Engineer: The target is a bacterial cupin type-2 domain-containing protein: MQQPDSSAVVRLGGIELTFLVDETQGSGDLVIFEFLVQPGARVPEPHYHRAVDEFVYGLEGTLTSTVNGEAHELKAGESLMIPRGVKHHHANLHDAPAKALVTLNPGSIGKRYFEEVREAMSDGPPDRTRIIEIMARYELVVL

The starting binder is an antibody Fv: VH: QVQLLESGAELARPGASVKLSCKASGYTFTDFNMQWVRQRPGQGLEWIGAIDPKIGKARYSQKFKGKATLTADTSSSTASMQLSSLASEDSAVYYCARDDPEGYYWGQGTSVTVSS VL: DIQMTQSPSSLSASLGGKVTITCKANQDIFYSLAWYQHKPGKGPRLLIYYADLLQSGISSRFSGSGSGRDYSFSISNLEPEDAATYYCLQRFLYPYTFGGGTKLEIK

Predicted complex (target, then binder):
């Protein structure tokens, strides 16, 4: 049984990702993290993955996820399958924290991607151009 | 290279129906939603609806619910829009467009004229 | 449904000048806004997507900005061929919605 340590945690404003499996483990085909979203927080900007499928499983609270132009209120025990090429966005539009389990397959969008985004956010106002450039390198396509 | 080829101009009487087609090539048809937009003479652009060709699910603006019906045939890579109960205000140019920032690809437009 | 309020509905400006057009959404659209140019007898032309990204092949005289519910579009150093109608389009949630349009005349 593994318990994550501080090196497995990436914080992006009101968002916290706790990596259970990162891209350096196993074959690198799978990334798994707990996704904690504080009230009013949102991650990432609306986009699709060119090459990576995303599965989201609700753990606590309610996460508002937009998938293929449709809004979904994801509660504990519910799931969303977001295939590559499908536009999506996640936000917490409620007044309690929301938590979900997220898997990414293959693991090309992994912990390193989120660390780079965190670095682009650490210099005062968010550097949106730099974030979009990072997203492009990991094949996240903004719309 | 991506191309969207729309069907030819239509002349119809009030109350009739027409079916417009949009044949896609140069990409995997089921990977992108197909949108429909119209432009009436002297009027602004109006978003009609979109279809997900992989599952056949369509969405419509409220104004076009009951007016437009969107379908997709994956075997021919063709999206279609049927316009029903035509009236003079349906006279317009109708465009199909692929929903993609890498290339917002538009068909050439199909003119529909409704006259008695 | 998301409503887009575009203003002004028309304006007139001199060659070499600058104009600014705004669109306001009735909810957050998270930068999912495009700006189109539309001329009579031609299909719409994408200028700006994702609020401020310039489409390939489009002059840097065109620019976009904004966040949340409030977005702006500007054309600098106006040229005669900029006479057209301009539209914003929100692309966050279906149904997508155009703004009402802004007719630009060059005097």
């Amino acid at each position: 049984m593994q318990q994550p340590d501080s090196s497995a945690v990436v914080r992006l404003g009101g968002i916290e990702l706790t990596f259970l499996v990162d891209e350096t483990q196993g074959s690198g085909d799978l990334v798994i993290f707990e996704f904690l979203v504080q009230p009013g927080a949102r991650v990432p900007e609306p986009h699709y993955h060119r090459a990576v499928d995303e599965f989201v499983y609700g753990l606590e609270g309610t996460l508002t996820s937009t998938v293929n132009g449709e809004a979904h209120e994801l509660k504990a025990g519910e799931s969303l399958m977001i295939p590559r090429g499908v536009k999506h966005h996640h936000a917490n539009l409620h007044d309690a924290p929301a938590k979900a389990l997220v898997t990414l397959n293959p693991g090309s969008i992994g912990k390193r991607y989120f660390e780079e985004v965190r670095e682009a956010m650490s210099d005062g106002p968010p550097d949106r151009t730099r974030i979009i450039e990072i997203m492009a390198r990991y094949e996240l396509v903004v719309l | 290279q991506v191309q969207l080829l729309e069907s030819g101009a239509e002349l119809a009487r009030p109350g009739a129906s027409v079916k417009l087609s949009c044949k896609a090539s140069g990409y995997t048809f089921t990977d992108f939603n197909m949108q429909w937009v119209r432009q009436r003479p002297g009027q602004g652009l109006e978003w009609i609806g979109a279809i997900d060709p992989k599952i056949g699910k369509a969405r419509y603006s409220q104004k076009f619910k009951g007016k437009a019906t969107l379908t997709a045939d994956t075997s021919s890579s063709t999206a279609s829009m049927q316009l029903s109960s035509l009236a003079s205000e349906d006279s317009a140019v109708y465009y199909c467009a692929r929903d993609d920032p890498e290339g917002y690809y538009w068909g050439q437009g199909t003119s529909v004229t409704v006259s008695s | 449904d998301i409503q887009m309020t575009q203003s002004p509905s028309s304006l007139s400006a001199s060659l070499g000048g600058k104009v600014t057009i705004t669109c306001k959404a009735n909810q957050d659209i998270f930068y999912s806004l495009a700006w189109y140019q539309h001329k009579p007898g031609k299909g719409p032309r994408l200028l700006i997507y994702y609020a401020d990204l310039l489409q390939s092949g489009i002059s840097s005289r065109f620019s976009g900005s904004g966040s949340g519910r409030d977005y702006s579009f500007s054309i600098s150093n106006l040229e005669p061929e900029d006479a057209a109608t301009y539209y914003c389009l929100q692309r966050f949630l279906y149904p997508y919605t155009f703004g009402g349009g802004t007719k630009l005349e060059i005097k």

Where does it sit?

Analyst: Nothing here is measured in a lab; structures and outcomes alike are computed. Numbering is sequential along each chain, and binder residues are marked HC (heavy chain) or LC (light chain). The LC covers target loops around Glu45, Pro46 and Lys87, strand residues Thr66 and His89, and helix residues Arg128 and Ile132. The HC reaches target Arg50, Asn68 and Glu70, and both chains touch the terminal Val142 and Leu143.

Engineer: Is the mutant with HC aspartate 52 to asparagine and LC tyrosine 50 to arginine a stronger predicted binder than the start?

Analyst: No, equivalent. HC 52 loses its hydrogen bond to target Asn68. LC Arg50 trades the tyrosine's packing on target Pro46 and Ile132 for a salt bridge to Glu45, but sits near the like-charged Arg128. Gains and losses may cancel, and the start remains the running best.

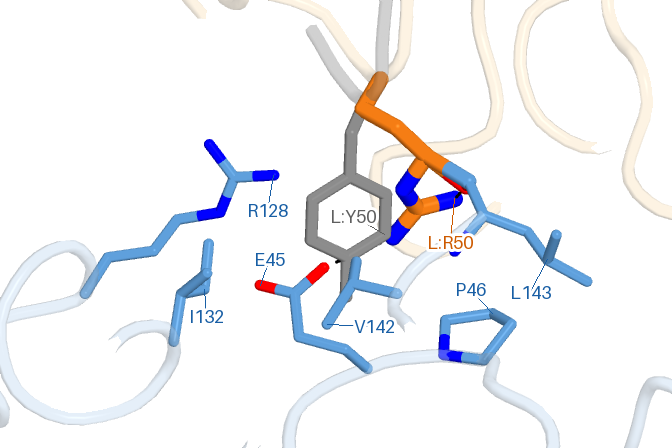
LC tyrosine 50 to arginine near target Glu45, Arg128 and Leu143, with the old side chain gray, the new one orange and target residues blue. Here and below, any dashes link polar atoms that lie close in one sampled model; the description keeps to bonds found in a majority of the models.

Engineer: If the binder carried HC tyrosine 104 to phenylalanine, would its predicted binding get stronger?

Analyst: No, it would stay about the same. Neither ring makes lasting target contact from this CDR-H3 position, so the hydroxyl seems dispensable. The mutation is not kept.

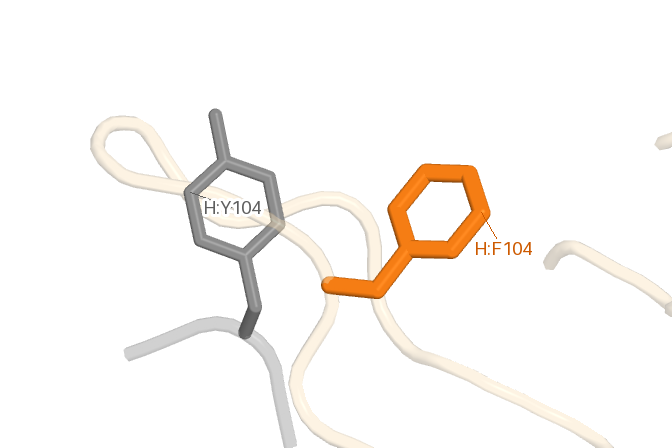
HC tyrosine 104 to phenylalanine, with no target residue close enough to draw.

Engineer: Do LC serine 32 to glycine and LC tyrosine 94 to asparagine bring about stronger predicted binding?

Analyst: No, it weakens. LC Tyr94 lies against target Asn68 and Gly69, with a backbone hydrogen bond to Gly69, and asparagine keeps neither contact. The ring may steady that pairing, though the glycine, which loses only faint contacts, could also loosen CDR-L1.

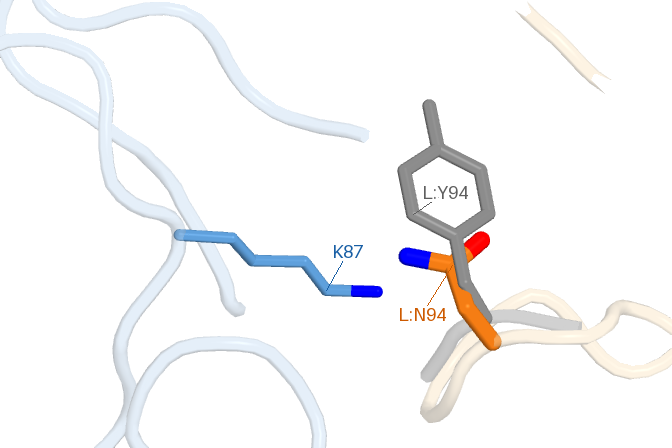
LC tyrosine 94 to asparagine, with target Lys87.

Engineer: Is the mutant with LC tyrosine 31 to alanine and LC arginine 91 to phenylalanine predicted to bind more strongly?

Analyst: No, about equally, so it is set aside. Alanine gives up the packing on target Arg128. LC Phe91 keeps the hydrogen bond to target Lys87, which comes from the backbone and so needs no arginine.

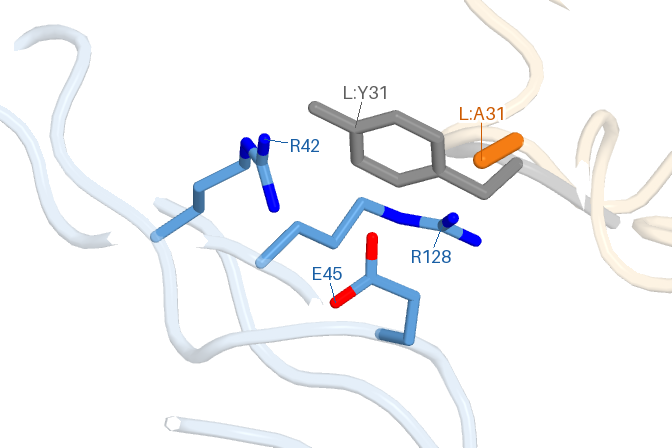
LC tyrosine 31 to alanine, with target Arg42, Glu45 and Arg128.

Engineer: With HC proline 101 to phenylalanine and LC leucine 93 to asparagine, would modelled binding get stronger?

Analyst: No, it would be similar, though in a different pose. HC 101 moves from target Val142 and Leu143 to Glu45, Ile132 and Val142, while LC 93 leaves Thr66 and Glu70. That rearrangement obscures each mutation's effect, and neither is kept.

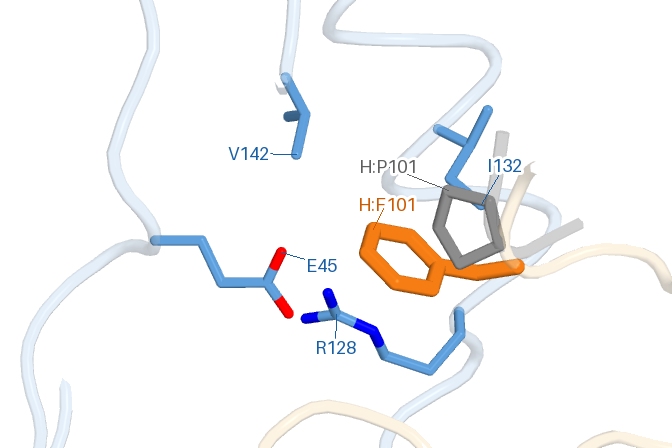
HC proline 101 to phenylalanine, with target Glu45, Ile132 and Val142.

Engineer: Do HC arginine 59 to histidine and LC phenylalanine 30 to serine strengthen predicted binding?

Analyst: No, it weakens sharply, and no reliable complex emerges. HC Arg59 forms a salt bridge with target Glu70, and LC Phe30 covers target Arg42, Pro46 and His89. Serine is probably too small and polar for that patch, but this pair cannot separate the two mutations.

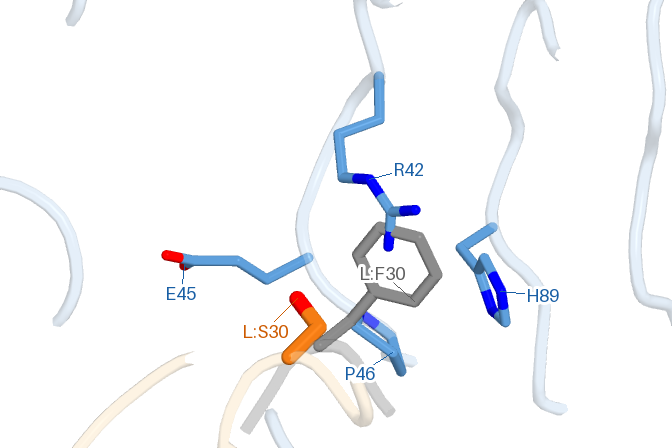
LC phenylalanine 30 to serine, with target Arg42, Pro46 and His89.

Engineer: Is the mutant with LC tyrosine 31 to arginine and LC arginine 91 to aspartate a stronger predicted binder?

Analyst: No, far weaker, with no trustworthy placement. Both positions accept the earlier uncharged pair, so the new charges are suspect. LC Arg31 may repel target Arg128, or LC Asp91 may be costly to bury.

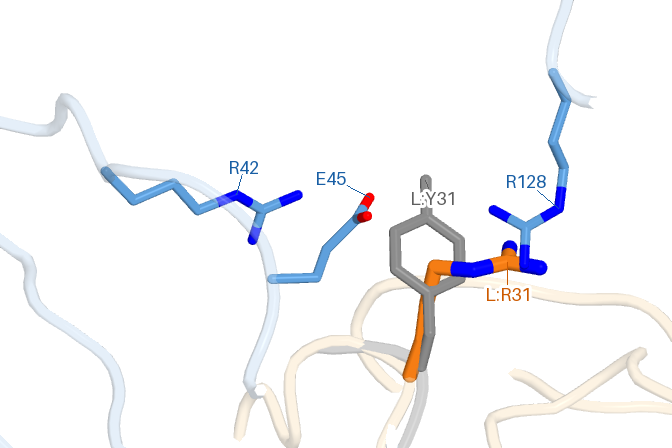
LC tyrosine 31 to arginine, with target Arg42, Glu45 and Arg128.

Engineer: If it carried LC arginine 91 to tyrosine and LC leucine 93 to isoleucine, would predicted binding get stronger?

Analyst: Yes, and this becomes the running best. LC Tyr91 keeps the bond to target Lys87, and adds packing on Leu143 and a hydrogen bond to its backbone, which the earlier phenylalanine lacks. LC 93 moves from target Thr66 and Glu70 to Ala71. The tyrosine's reach plausibly helps, but the credit belongs to the pair.

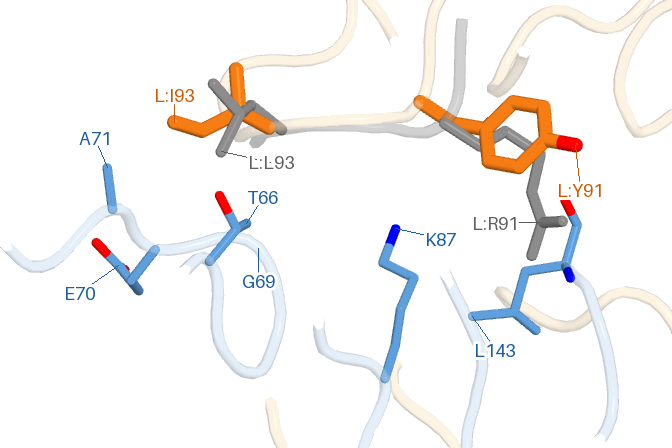
LC arginine 91 to tyrosine and leucine 93 to isoleucine, with target Ala71, Lys87 and Leu143.

Engineer: Does LC tyrosine 49 to phenylalanine bring about stronger predicted binding?

Analyst: No, it matches the running best. This framework residue goes from grazing target Leu143 to resting on it, apparently too little to matter, so the tyrosine stays.

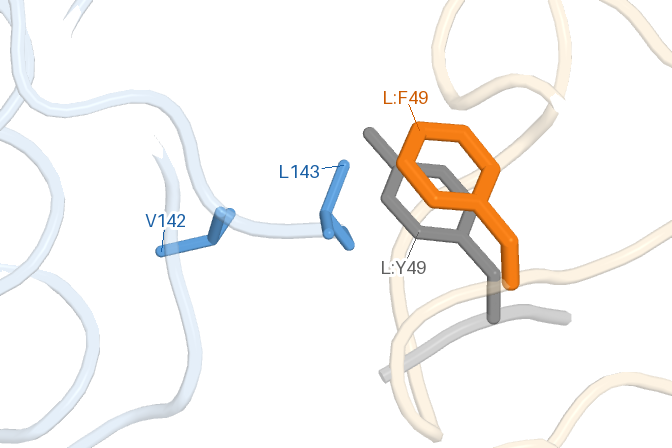
LC tyrosine 49 to phenylalanine, with target Val142 and Leu143.

Engineer: Is the mutant with HC asparagine 33 to histidine and HC proline 101 to phenylalanine predicted to be stronger?

Analyst: No, much weaker, and its pose is uncertain. HC Asn33 hydrogen-bonds to target Asn68, and HC Pro101 now sits against target Tyr48 and Leu143. Either larger ring could crowd the interface. The phenylalanine's earlier tie comes in another pose, so it may not suit this one.

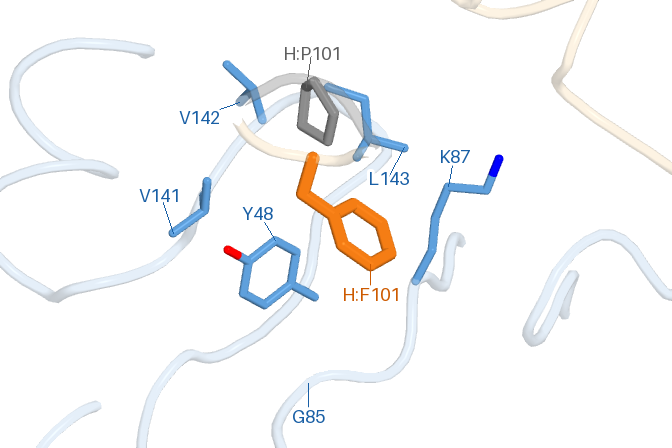
HC proline 101 to phenylalanine, with target Tyr48, Val142 and Leu143.

Engineer: With HC glutamate 102 to tyrosine and LC leucine 53 to methionine, would predicted binding get stronger?

Analyst: No, it would weaken greatly. HC 102 loses a salt bridge to target Arg50 and a hydrogen bond to Tyr48, and gains nothing. LC 53 makes only glancing contact either way, so the lost charge pair is the likelier cause, though not isolated.

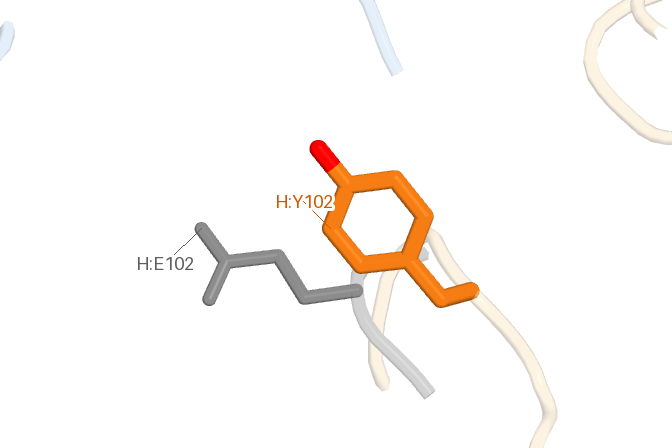
HC glutamate 102 to tyrosine, with no target residue close enough to draw.

Engineer: Does HC asparagine 33 to aspartate bring about stronger predicted binding?

Analyst: Yes, and it joins the running best. HC 33 and HC Asp52 both lose their hydrogen bonds to target Asn68, while HC Lys57 gains a salt bridge to target Glu70. The benefit may be indirect, since the aspartate's own contacts do not explain it.

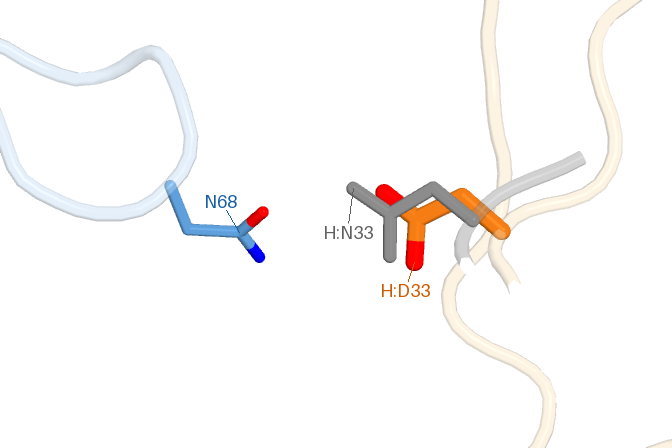
HC asparagine 33 to aspartate, with target Asn68.

Engineer: Is the mutant with LC serine 32 to valine and LC phenylalanine 92 to arginine a stronger predicted binder?

Analyst: No, weaker. LC Phe92 spans target Pro46, Thr66 and His89, whereas arginine keeps only Thr66. The valine meets Pro46, but the binder shifts, LC Phe30 slides off target Arg42 and Pro46, and the HC Lys57 salt bridge breaks. Both mutations may disturb this cluster of rings.

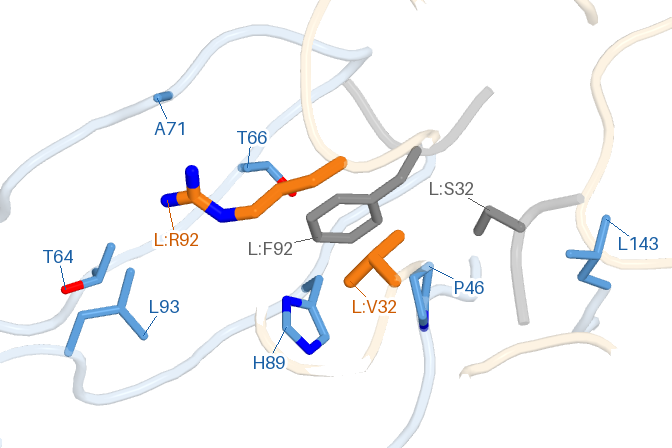
LC serine 32 to valine and phenylalanine 92 to arginine, with target Pro46, Thr66 and His89.

Engineer: If it carried HC lysine 57 to methionine and LC isoleucine 93 to tyrosine, would modelled binding get stronger?

Analyst: No, it would be far weaker, in another pose. Methionine cannot pair with target Glu70 and ends up by Tyr48 and Gly85. LC 93 leaves target Ala71 for Asn68, Gly69 and Lys87. Lost charge, added bulk or both may displace the binder.

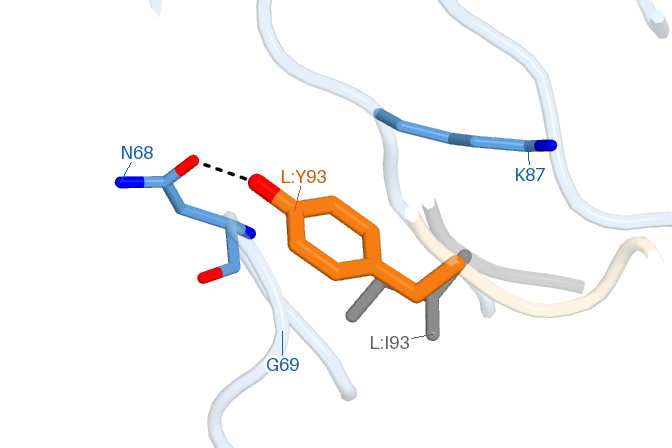
LC isoleucine 93 to tyrosine, with target Asn68, Gly69 and Lys87.

Engineer: Do HC arginine 59 to asparagine and LC tyrosine 50 to methionine bring about stronger predicted binding?

Analyst: Yes, and both enter the running best. HC 59 gives up its salt bridge to target Glu70. LC Met50 loses the hydrogen bond to target Glu45 but still nestles against Glu45, Val142 and Leu143, and its backbone bonds to Arg128. A flexible, uncharged chain may fit here better than a rigid ring, without the earlier arginine's repulsion.

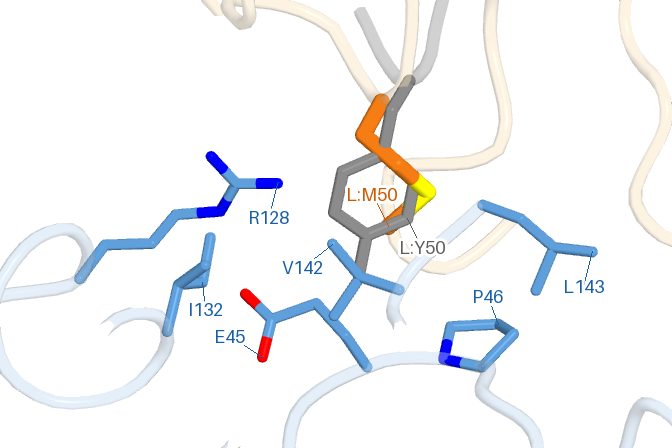
LC tyrosine 50 to methionine, with target Glu45, Arg128, Val142 and Leu143.

Engineer: Is the mutant with LC phenylalanine 30 to threonine and LC serine 32 to glutamine predicted to be stronger?

Analyst: No, far weaker, with no dependable pose. Again a small polar residue replaces the ring on target Arg42, Pro46 and His89, which suggests the ring matters. Glutamine may also crowd Pro46, which the serine only brushes.

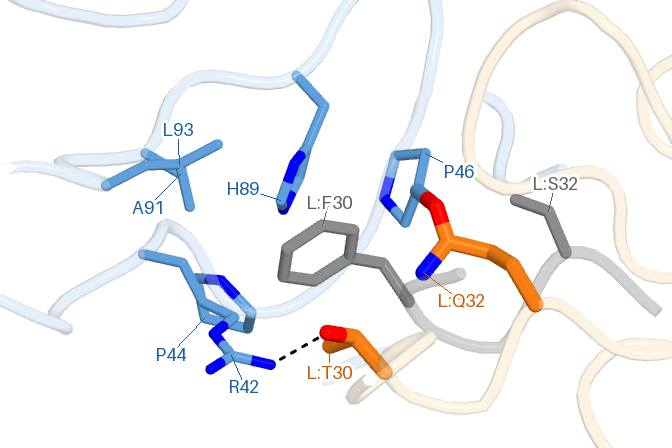
LC phenylalanine 30 to threonine and serine 32 to glutamine, with target Arg42, Pro46 and His89.

Engineer: With HC asparagine 59 to arginine, would predicted binding get stronger?

Analyst: No, it would stay level, so the asparagine remains. Arginine restores the salt bridge to target Glu70 and bonds to the Asn68 backbone, perhaps redundantly, since HC Lys57 already pairs with Glu70. This points to LC Met50 as the source of the earlier gain.

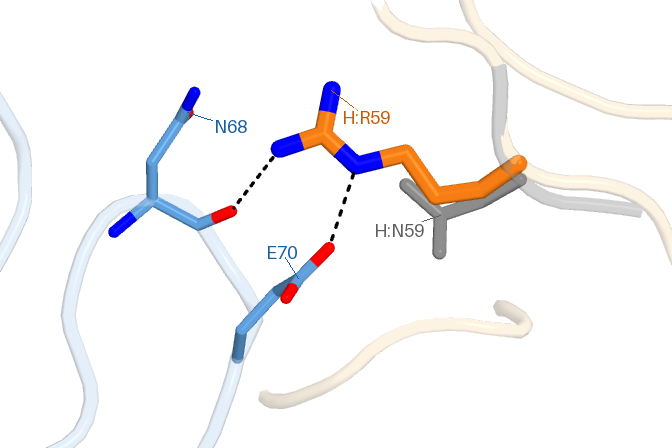
HC asparagine 59 to arginine, with target Asn68 and Glu70.

Engineer: Which design is best overall?

Analyst: The one with HC Asp33 and Asn59 and LC Met50, Tyr91 and Ile93. It is predicted to bind far better than the start, through a confidently modelled interface: VH: QVQLLESGAELARPGASVKLSCKASGYTFTDFDMQWVRQRPGQGLEWIGAIDPKIGKANYSQKFKGKATLTADTSSSTASMQLSSLASEDSAVYYCARDDPEGYYWGQGTSVTVSS VL: DIQMTQSPSSLSASLGGKVTITCKANQDIFYSLAWYQHKPGKGPRLLIYMADLLQSGISSRFSGSGSGRDYSFSISNLEPEDAATYYCLQYFIYPYTFGGGTKLEIK

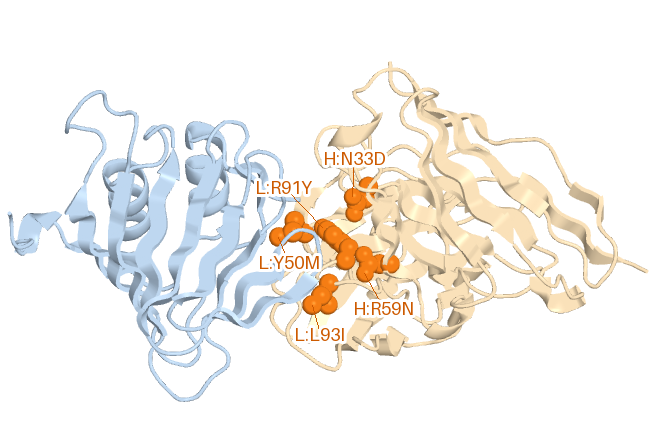
The whole final complex, with the target pale blue, the binder pale orange and side chains that differ from the start as orange spheres.

Engineer: What does this target want from a binder?

Analyst: The predictions favor aromatic rings at LC 30 and 92 over target Pro46 and His89, a serine at LC 32, and LC Tyr94 against target Gly69. Around target Leu143 they favor flexible, nonpolar LC Met50 and hydrogen-bonding LC Tyr91, the latter paired with LC Ile93 on target Ala71. The favored design matches charges, with HC Glu102 to target Arg50, HC Lys57 to target Glu70 and LC Asp52 to target Arg128. Aspartate is preferred at HC 33, while a second salt bridge to target Glu70 adds little.

They disfavor small polar residues at LC 30 or 94, arginine at LC 31 or 92, aspartate at LC 91, bulky rings at HC 33 or LC 93, and removing the charge at HC 57 or 102. Those warnings all come from paired mutations, so each is an inference.